Interviewer: The target is a lysozyme inhibitor LprI N-terminal domain-containing protein from Methylobacteriaceae, possibly just one domain of it: MRYRRSLAALLLALPSAAPAAEGTCARDLLVAQSSQRVAIDRLEALGDNEADRCRGWRQHVDTMRRAATVYGRCLTGQERAERLAQVQGSEREFGELLRTRCRGK

The starting binder is a nanobody, numbered sequentially along its chain: QVQLVESGGGLVQAGGSLRLSCAASGSISIIKIMGWYRQAPGKERELVAAIKVLLGTTYYADSVKGRFTISRDNAKNTVYLQMNSLKPEDTAVYYCAAKLFVDDKPYWGQGTQVTVSS

This is the structural model for those sequences.
């Protein structure tokens, strides 16, 4: 997959999106929002197995951290502040949970 | 670890409304689900309404659908139960409950009495 079709592909004739704004931010924001939703669904599906829970909480923290990077770079104003508070708050909460229940020292 | 404190119960006439609140406090723990159960004298405790904290998904017992609404204040670890169109059969002790991501056992509040008179 290389080089993302880069564009060439975007071709098209059709949707003329990108040139106006930051094309990568539009895509990256969609991916971050989708990943955030998927991460929450995964947390809700975790069972009682301690190793699976710790792995899932770690994955959640990583997803929230990546989403925060995108929101910080691509959003501005109050929307940025709200989205960052949400994902960074979640990252902090589950990070503390990892430290207390998954790595005793 | 987590303490749940209910408030807002009381005596109300049939057809009236009440809003219950449940505040969670204590050690920092991530709550997965919060909700309300009720128990009338001589009956088993039954689920009334619940909300999944992260998803916002809600659940209601059939007997209260359309009359009760559960909601959450994202900033305060607090859930509310708005009870409209109250009936005498809604009379019960209402208990807040929470389930944490760290274990499977529920935590319970002390209960608040709701009495609906005819």
């Amino acid at each position: 997959m290389r080089y993302r079709r880069s564009l060439a592909a975007l071709l098209l004739a059709l949707p003329s999106a990108a040139p106006a704004a930051e094309g990568t931010c539009a895509r990256d924001l969609l991916v971050a929002q989708s990943s955030q939703r998927v991460a929450i669904d995964r947390l809700e599906a975790l069972g009682d197995n301690e190793a699976d829970r710790c792995r899932g909480w770690r994955q959640h923290v990583d997803t929230m951290r990546r989403a925060a990077t995108v929101y910080g770079r691509c959003l501005t104003g109050q929307e940025r502040a709200e989205r960052l508070a949400q994902v960074q708050g979640s990252e902090r909460e589950f990070g503390e949970l990892l430290r207390t229940r998954c790595r005793g020292k | 670890q987590v303490q749940l404190v209910e408030s807002g119960g009381g005596l109300v006439q049939a057809g009236g409304s009440l809003r219950l609140s449940c505040a969670a406090s204590g050690s920092i723990s991530i709550i997965k689900i919060m909700g309300w159960y009720r128990q009338a004298p001589g009956k088993e405790r039954e689920l009334v309404a619940a909300i999944k904290v992260l998803l916002g998904t809600t659940y209601y017992a059939d007997s209260v659908k359309g009359r009760f609404t559960i909601s959450r204040d994202n900033a305060k670890n607090t859930v509310y139960l708005q009870m409209n169109s109250l009936k005498p059969e809604d009379t019960a002790v209402y208990y807040c409950a929470a389930k944490l991501f760290v274990d499977d056992k529920p935590y319970w509040g002390q209960g608040t009495q709701v009495t609906v008179s005819s």

What is the site like?

Designer: It is mostly helical, mixing hydrophobic and charged side chains across target residues 40 to 57 and 85 to 101. All structures and outcomes here come from computation, not measurement. Each mutant is compared with the parent, the best design so far.

Interviewer: What does p.Ile30Lys do, in the binder's CDR1?

Designer: The starting design has no reliable pose, so Ile30 has no known partners. Predicted affinity falls. The mutant is not placed reliably either, which leaves the cause open.

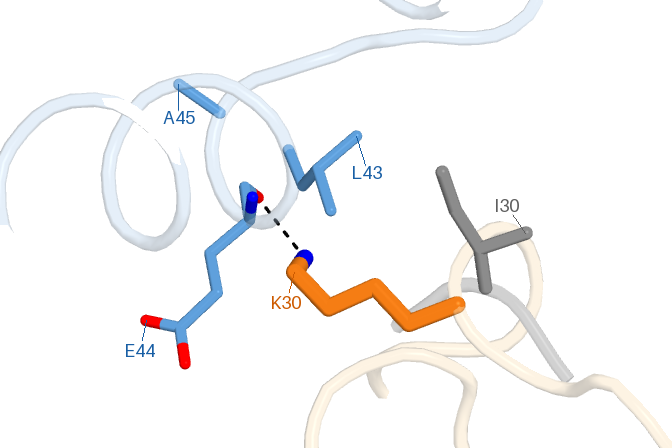
p.Ile30Lys near target Leu43, Glu44 and Ala45, with the old binder overlaid on the new pose, the old side chain gray, the new orange and target residues blue. In every panel, a dashed line is a polar contact in that particular model; the text follows the consensus of the predictions, so the two can differ.

Interviewer: And p.Leu55Phe, in CDR2?

Designer: Leu55 likewise has no contacts we can trust. The calculation disfavors the larger, aromatic side chain, and no dependable pose emerges to explain why.

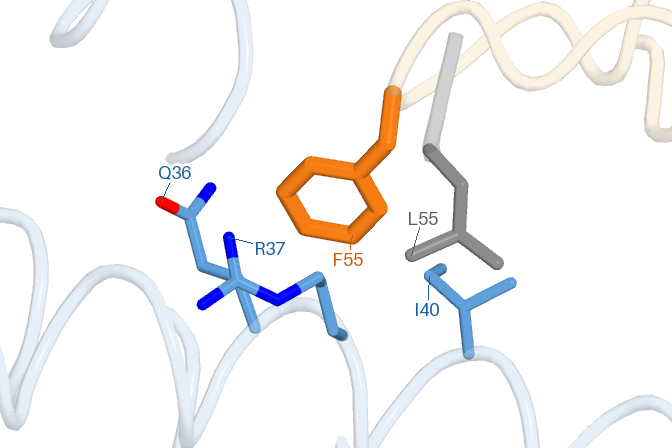
p.Leu55Phe by target Gln36, Arg37 and Ile40, with the old binder overlaid on the new pose.

Interviewer: What about p.Leu55Tyr?

Designer: Replacing the same leucine with a hydroxyl-bearing ring is predicted to be damaging. The pose stays uncertain, though the two results suggest that aromatic bulk is unhelpful here.

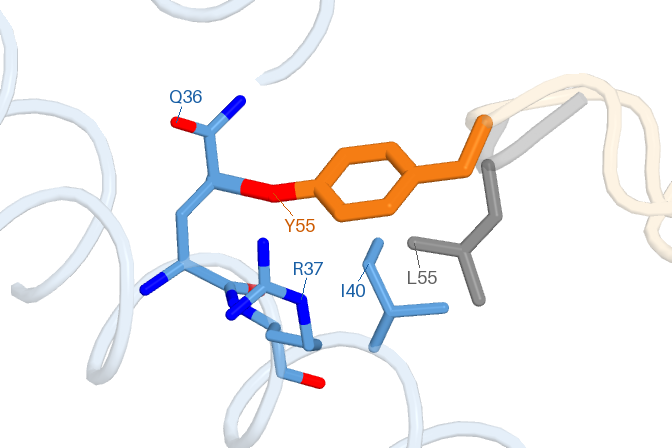
p.Leu55Tyr by target Gln36, Arg37 and Ile40, with the old binder overlaid on the new pose.

Interviewer: And p.Leu55Lys?

Designer: This trades the leucine, still without defined partners, for a positive charge. Predicted affinity rises, and the mutant becomes the parent. A credible pose appears, with Lys55 forming a salt bridge to target Asp41 and lying against Glu44. A long cationic side chain probably suits this acidic patch better than a hydrophobic one.

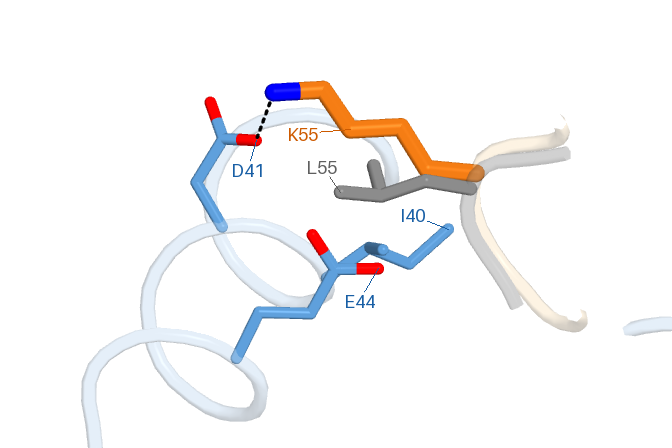
p.Leu55Lys with target Ile40, Asp41 and Glu44.

Interviewer: In CDR3, what comes of p.Lys105Gly?

Designer: Lys105 makes no consistent contact with the target. The mutation is predicted to be tolerated, without gain, so the parent stays. Gly105 has no steady partner either. Binder Asp104 leaves target Asp48 for a salt bridge with target Arg101, but binder Asp103 moves near Asp48, so the repulsion may simply be relocated.

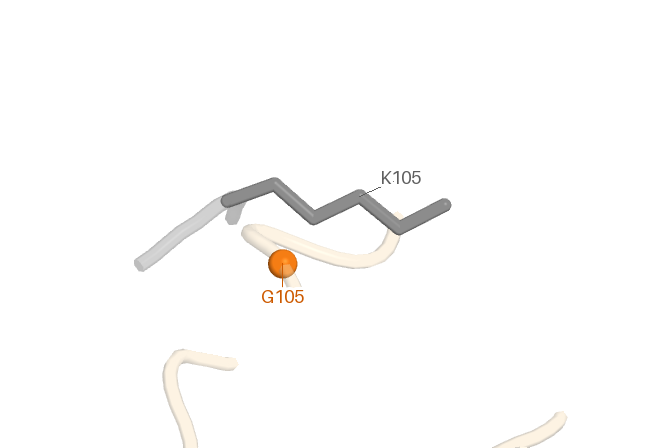
p.Lys105Gly, with no target residue near enough to draw.

Interviewer: How does p.Leu54Arg fare, in CDR2?

Designer: Leu54 rests against target Phe94. Predicted affinity is essentially unchanged, and the mutation is not kept. Arg54 lies against target Ile40 instead, while binder Ser29 touches Ser90 and hydrogen-bonds to Glu93 through backbone and side chain. Position 54 seems able to switch partners at little cost.

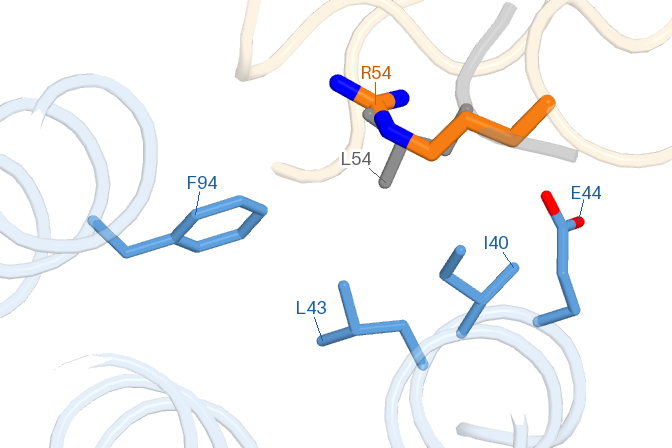
p.Leu54Arg with target Ile40, Leu43, Glu44 and Phe94.

Interviewer: What happens with p.Ile30Tyr?

Designer: In this parent, Ile30 nestles against target Glu93, Phe94 and Leu97. Tyrosine is disfavored by the calculation, and the pose becomes unreliable. That largely hydrophobic spot may fit a compact aliphatic side chain better than a long, polar-tipped ring.

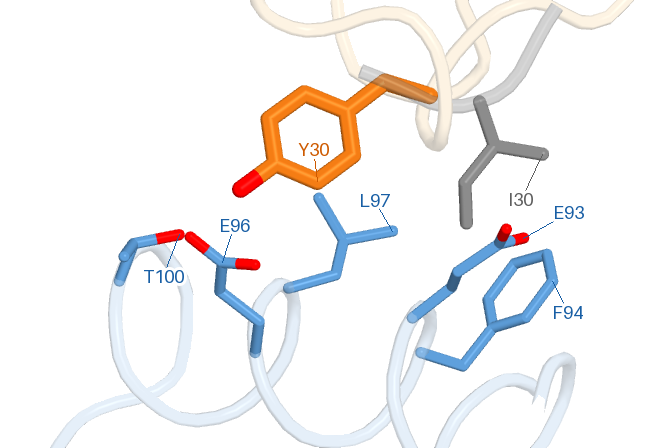
p.Ile30Tyr with target Glu93, Phe94, Glu96, Leu97 and Thr100.

Interviewer: And p.Phe101Leu, in CDR3?

Designer: Binder Phe101 sits against target Leu43 and Phe94. Predicted affinity falls sharply, and the model no longer places the binder with confidence. Leucine is still hydrophobic, so the ring's size and flat shape probably matter.

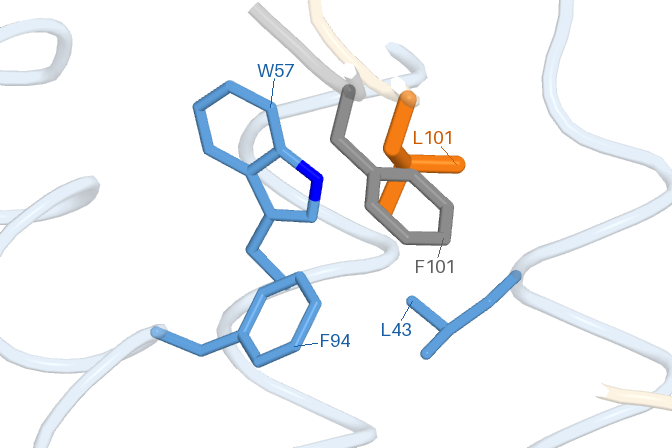
p.Phe101Leu with target Leu43, Trp57 and Phe94.

Interviewer: What does p.Lys55Asp do?

Designer: Lys55 pairs with target Asp41 and touches Glu44. Reversing its charge is predicted to be damaging. No trustworthy pose remains, plausibly because the aspartate would face two other carboxylates.

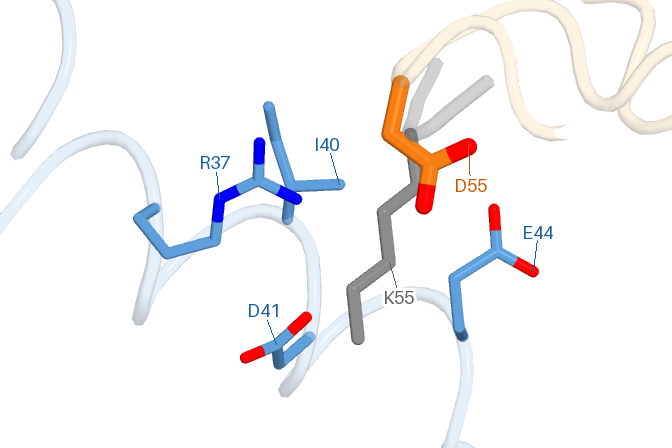
p.Lys55Asp with target Arg37, Ile40, Asp41 and Glu44.

Interviewer: Take p.Phe101Ile together with p.Asp104Leu.

Designer: Phe101 contacts target Leu43 and Phe94, while Asp104 lies near the similarly charged target Asp48. The calculation strongly disfavors the pair, and the pose is lost. Their effects cannot be separated, though losing the ring could suffice, as the Leu101 mutant suggests.

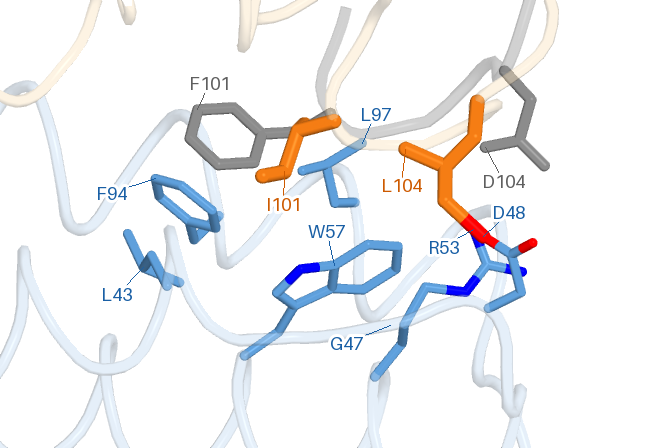
p.Phe101Ile and p.Asp104Leu with target residues including Leu43, Asp48, Trp57 and Phe94.

Interviewer: How about p.Lys52Arg with p.Leu54His, both in CDR2?

Designer: Lys52 forms a salt bridge with target Glu44, and Leu54 touches Phe94. Together the mutations are predicted to be tolerated, and the parent stands. Arg52 keeps the bridge, His54 leans on target Ile40, and binder Ser27 and Ser29 pick up contacts with Glu93 and Ser90, respectively. Conserving the charge at 52 probably helps preserve the interface.

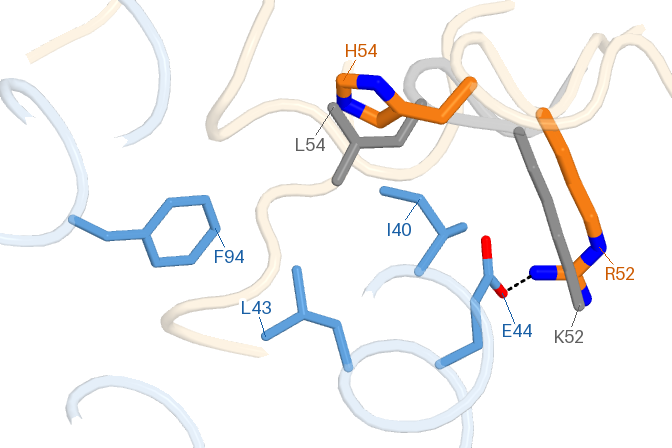
p.Lys52Arg and p.Leu54His with target Ile40, Leu43, Glu44 and Phe94.

Interviewer: And p.Phe101Asp with p.Asp104Asn?

Designer: These replace the ring against target Leu43 and Phe94 and neutralize the charge near Asp48. Predicted affinity falls steeply, with no reliable pose. A carboxylate on a hydrophobic patch would be costly and could mask any relief from Asn104, but neither mutation is isolated.

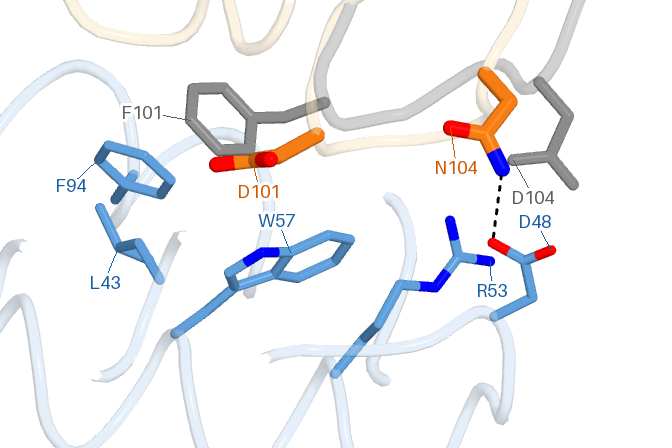
p.Phe101Asp and p.Asp104Asn with target Leu43, Asp48, Arg53, Trp57 and Phe94.

Interviewer: What of p.Phe101Pro alone?

Designer: Again the residue replaced is the one against target Leu43 and Phe94. Proline is predicted to be severely damaging, and the binder's placement becomes uncertain. Its small ring probably cannot cover that surface, and it may also distort the loop.

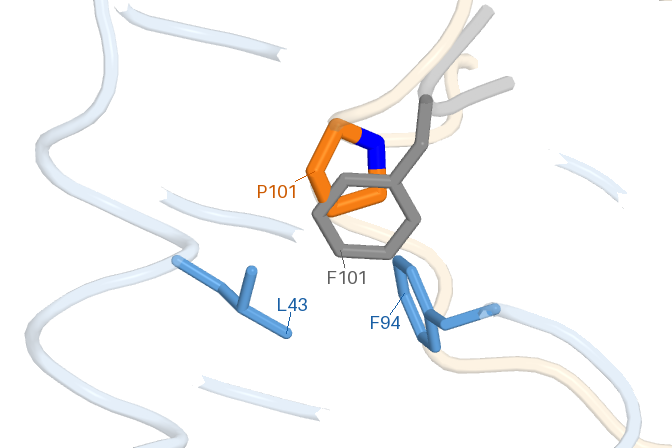
p.Phe101Pro with target Leu43 and Phe94.

Interviewer: What about p.Ile30Arg with p.Phe101Gly?

Designer: Both original residues touch target Phe94, with Ile30 also reaching Glu93 and Leu97, and Phe101 reaching Leu43. This mutant is heavily disfavored by the calculation and has no dependable pose. It likely strips the hydrophobic center from two sides, though each mutation's share is unknown.

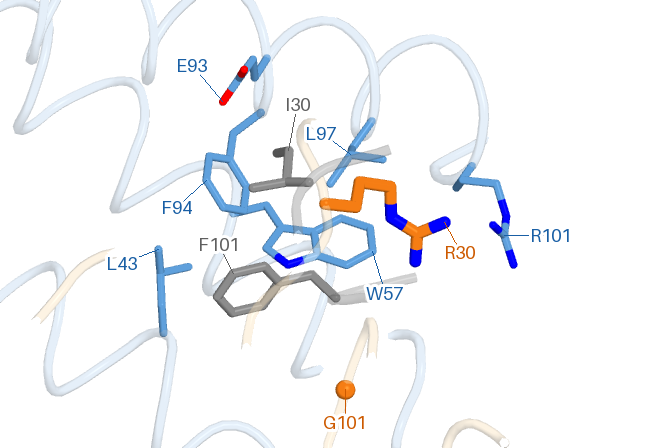
p.Ile30Arg and p.Phe101Gly overlaid on the parent's pose, with target residues including Leu43, Glu93, Phe94 and Leu97.

Interviewer: And p.Ile30Lys combined with p.Lys52Arg?

Designer: Ile30 lies on target Glu93, Phe94 and Leu97, and Lys52 pairs with Glu44. Predicted affinity falls, and the pose is no longer credible. Lys30 is the likelier cause, since it was disfavored alone in the starting design, whereas Arg52 was tolerated alongside His54.

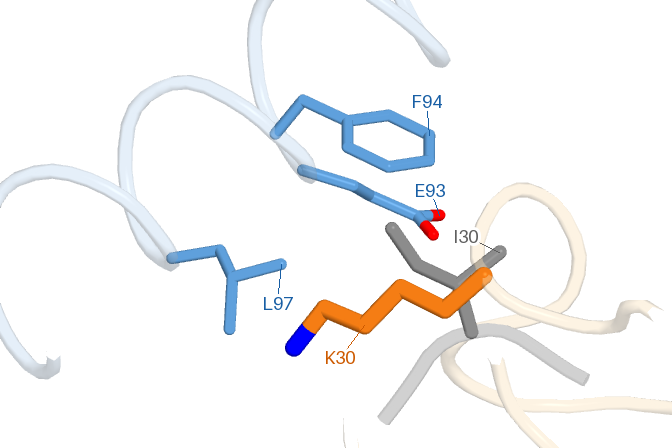
p.Ile30Lys with target Glu93, Phe94 and Leu97.

Interviewer: How does p.Lys55Asn with p.Asp104Ala turn out?

Designer: Lys55 bridges to target Asp41 and touches Glu44, and Asp104 sits near Asp48. Predicted affinity holds about level, so neither mutation is carried forward. Asn55 keeps the Glu44 contact without the salt bridge, and Ala104 only grazes Asp48. Lost attraction and relieved repulsion may cancel, or a polar residue at 55 may be enough.

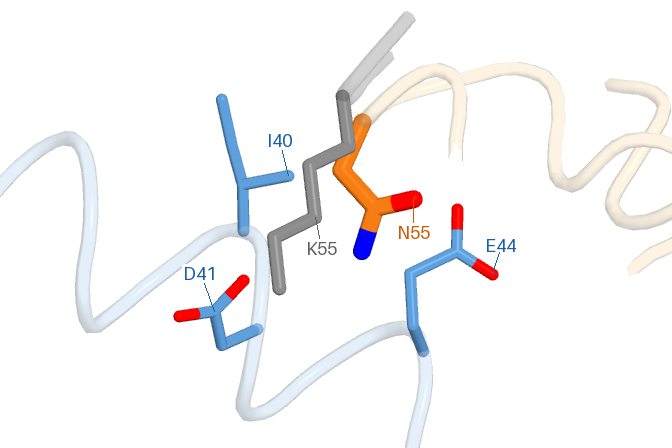
p.Lys55Asn with target Ile40, Asp41 and Glu44.

Interviewer: What does p.Ile28Val do, in CDR1?

Designer: Ile28 has no stable contact with the target. Predicted affinity rises substantially, making this mutant the parent. Val28 and binder Ser29 both gain backbone hydrogen bonds to target Glu93, and Ser29 also rests against it. The smaller side chain may let the loop settle onto the helix. Still, Ser29 made a similar bond in the Arg54 mutant without benefit, so the contacts only partly explain the gain.

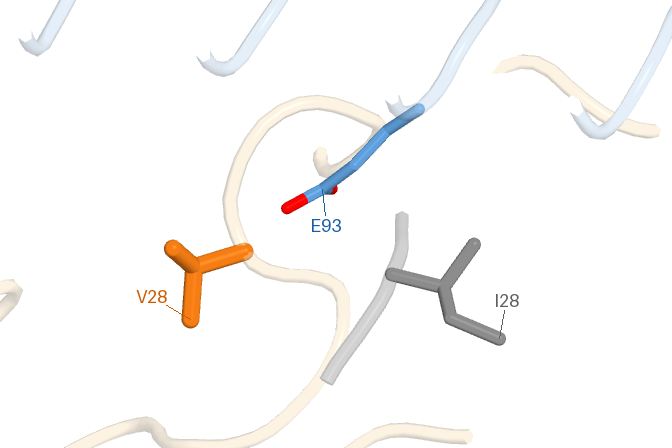
p.Ile28Val by target Glu93, with the old binder overlaid on the new pose.

Interviewer: And p.Ser29His with p.Val102Ser?

Designer: Ser29 touches target Ser90 and Glu93, with that backbone bond, while Val102 in CDR3 contacts target Trp57 and Leu97. The pair is predicted to be advantageous and is kept. His29 retains the serine's contacts and extends to Gln86 and Gly89. Ser102 gives up Trp57, keeps Leu97 and adds a backbone hydrogen bond with target Arg101. Binder Asn74, in the framework, gains one with Gln86. Broader coverage of the helix may explain the improvement, but neither mutation can be credited alone.

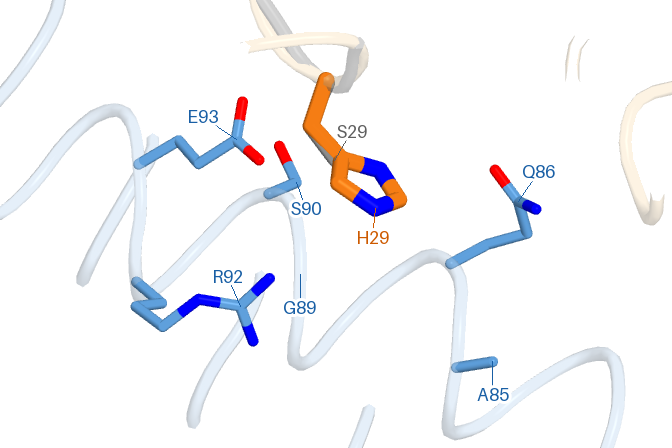
p.Ser29His with target Ala85, Gln86, Gly89, Ser90, Arg92 and Glu93.

Interviewer: Which design is best overall?

Designer: The one carrying p.Ile28Val, p.Ser29His, p.Leu55Lys and p.Val102Ser. Its predicted affinity is far above the starting design's, and its interface is modelled with confidence. Its sequence is: QVQLVESGGGLVQAGGSLRLSCAASGSVHIIKIMGWYRQAPGKERELVAAIKVLKGTTYYADSVKGRFTISRDNAKNTVYLQMNSLKPEDTAVYYCAAKLFSDDKPYWGQGTQVTVSS

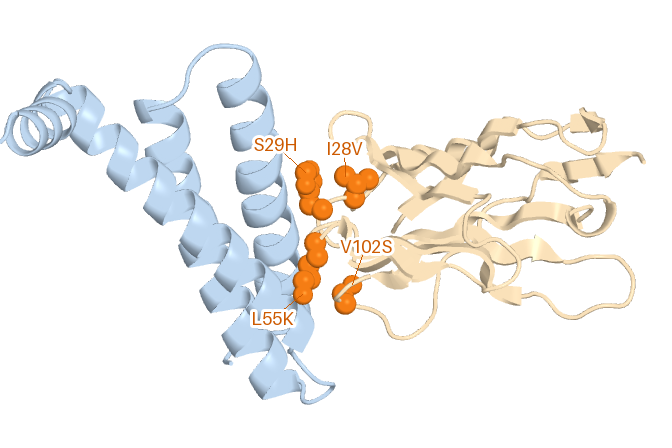
The final complex, with the target pale blue, the binder pale orange and side chains that differ from the start as orange spheres.

Interviewer: So what does this target want from a binder?

Designer: The predictions favor a hydrophobic center, with binder Phe101 against target Leu43 and Phe94, and Ile30 against Phe94 and Leu97. Beside it, they favor positive charge facing the target's acidic patch: lysine or probably arginine at 52 for Glu44, and lysine at 55 for Asp41. They also favor a CDR1 whose backbone at 28 to 30 hydrogen-bonds to target Glu93, with valine at 28, and histidine at 29 paired with serine at 102.

Binder positions 54 and 105 look permissive, and the value of removing Asp104's charge near target Asp48 is unresolved. The calculation argues against tyrosine or a positive charge at 30, against aromatic or acidic residues at 55, and above all against giving up the phenylalanine ring at 101.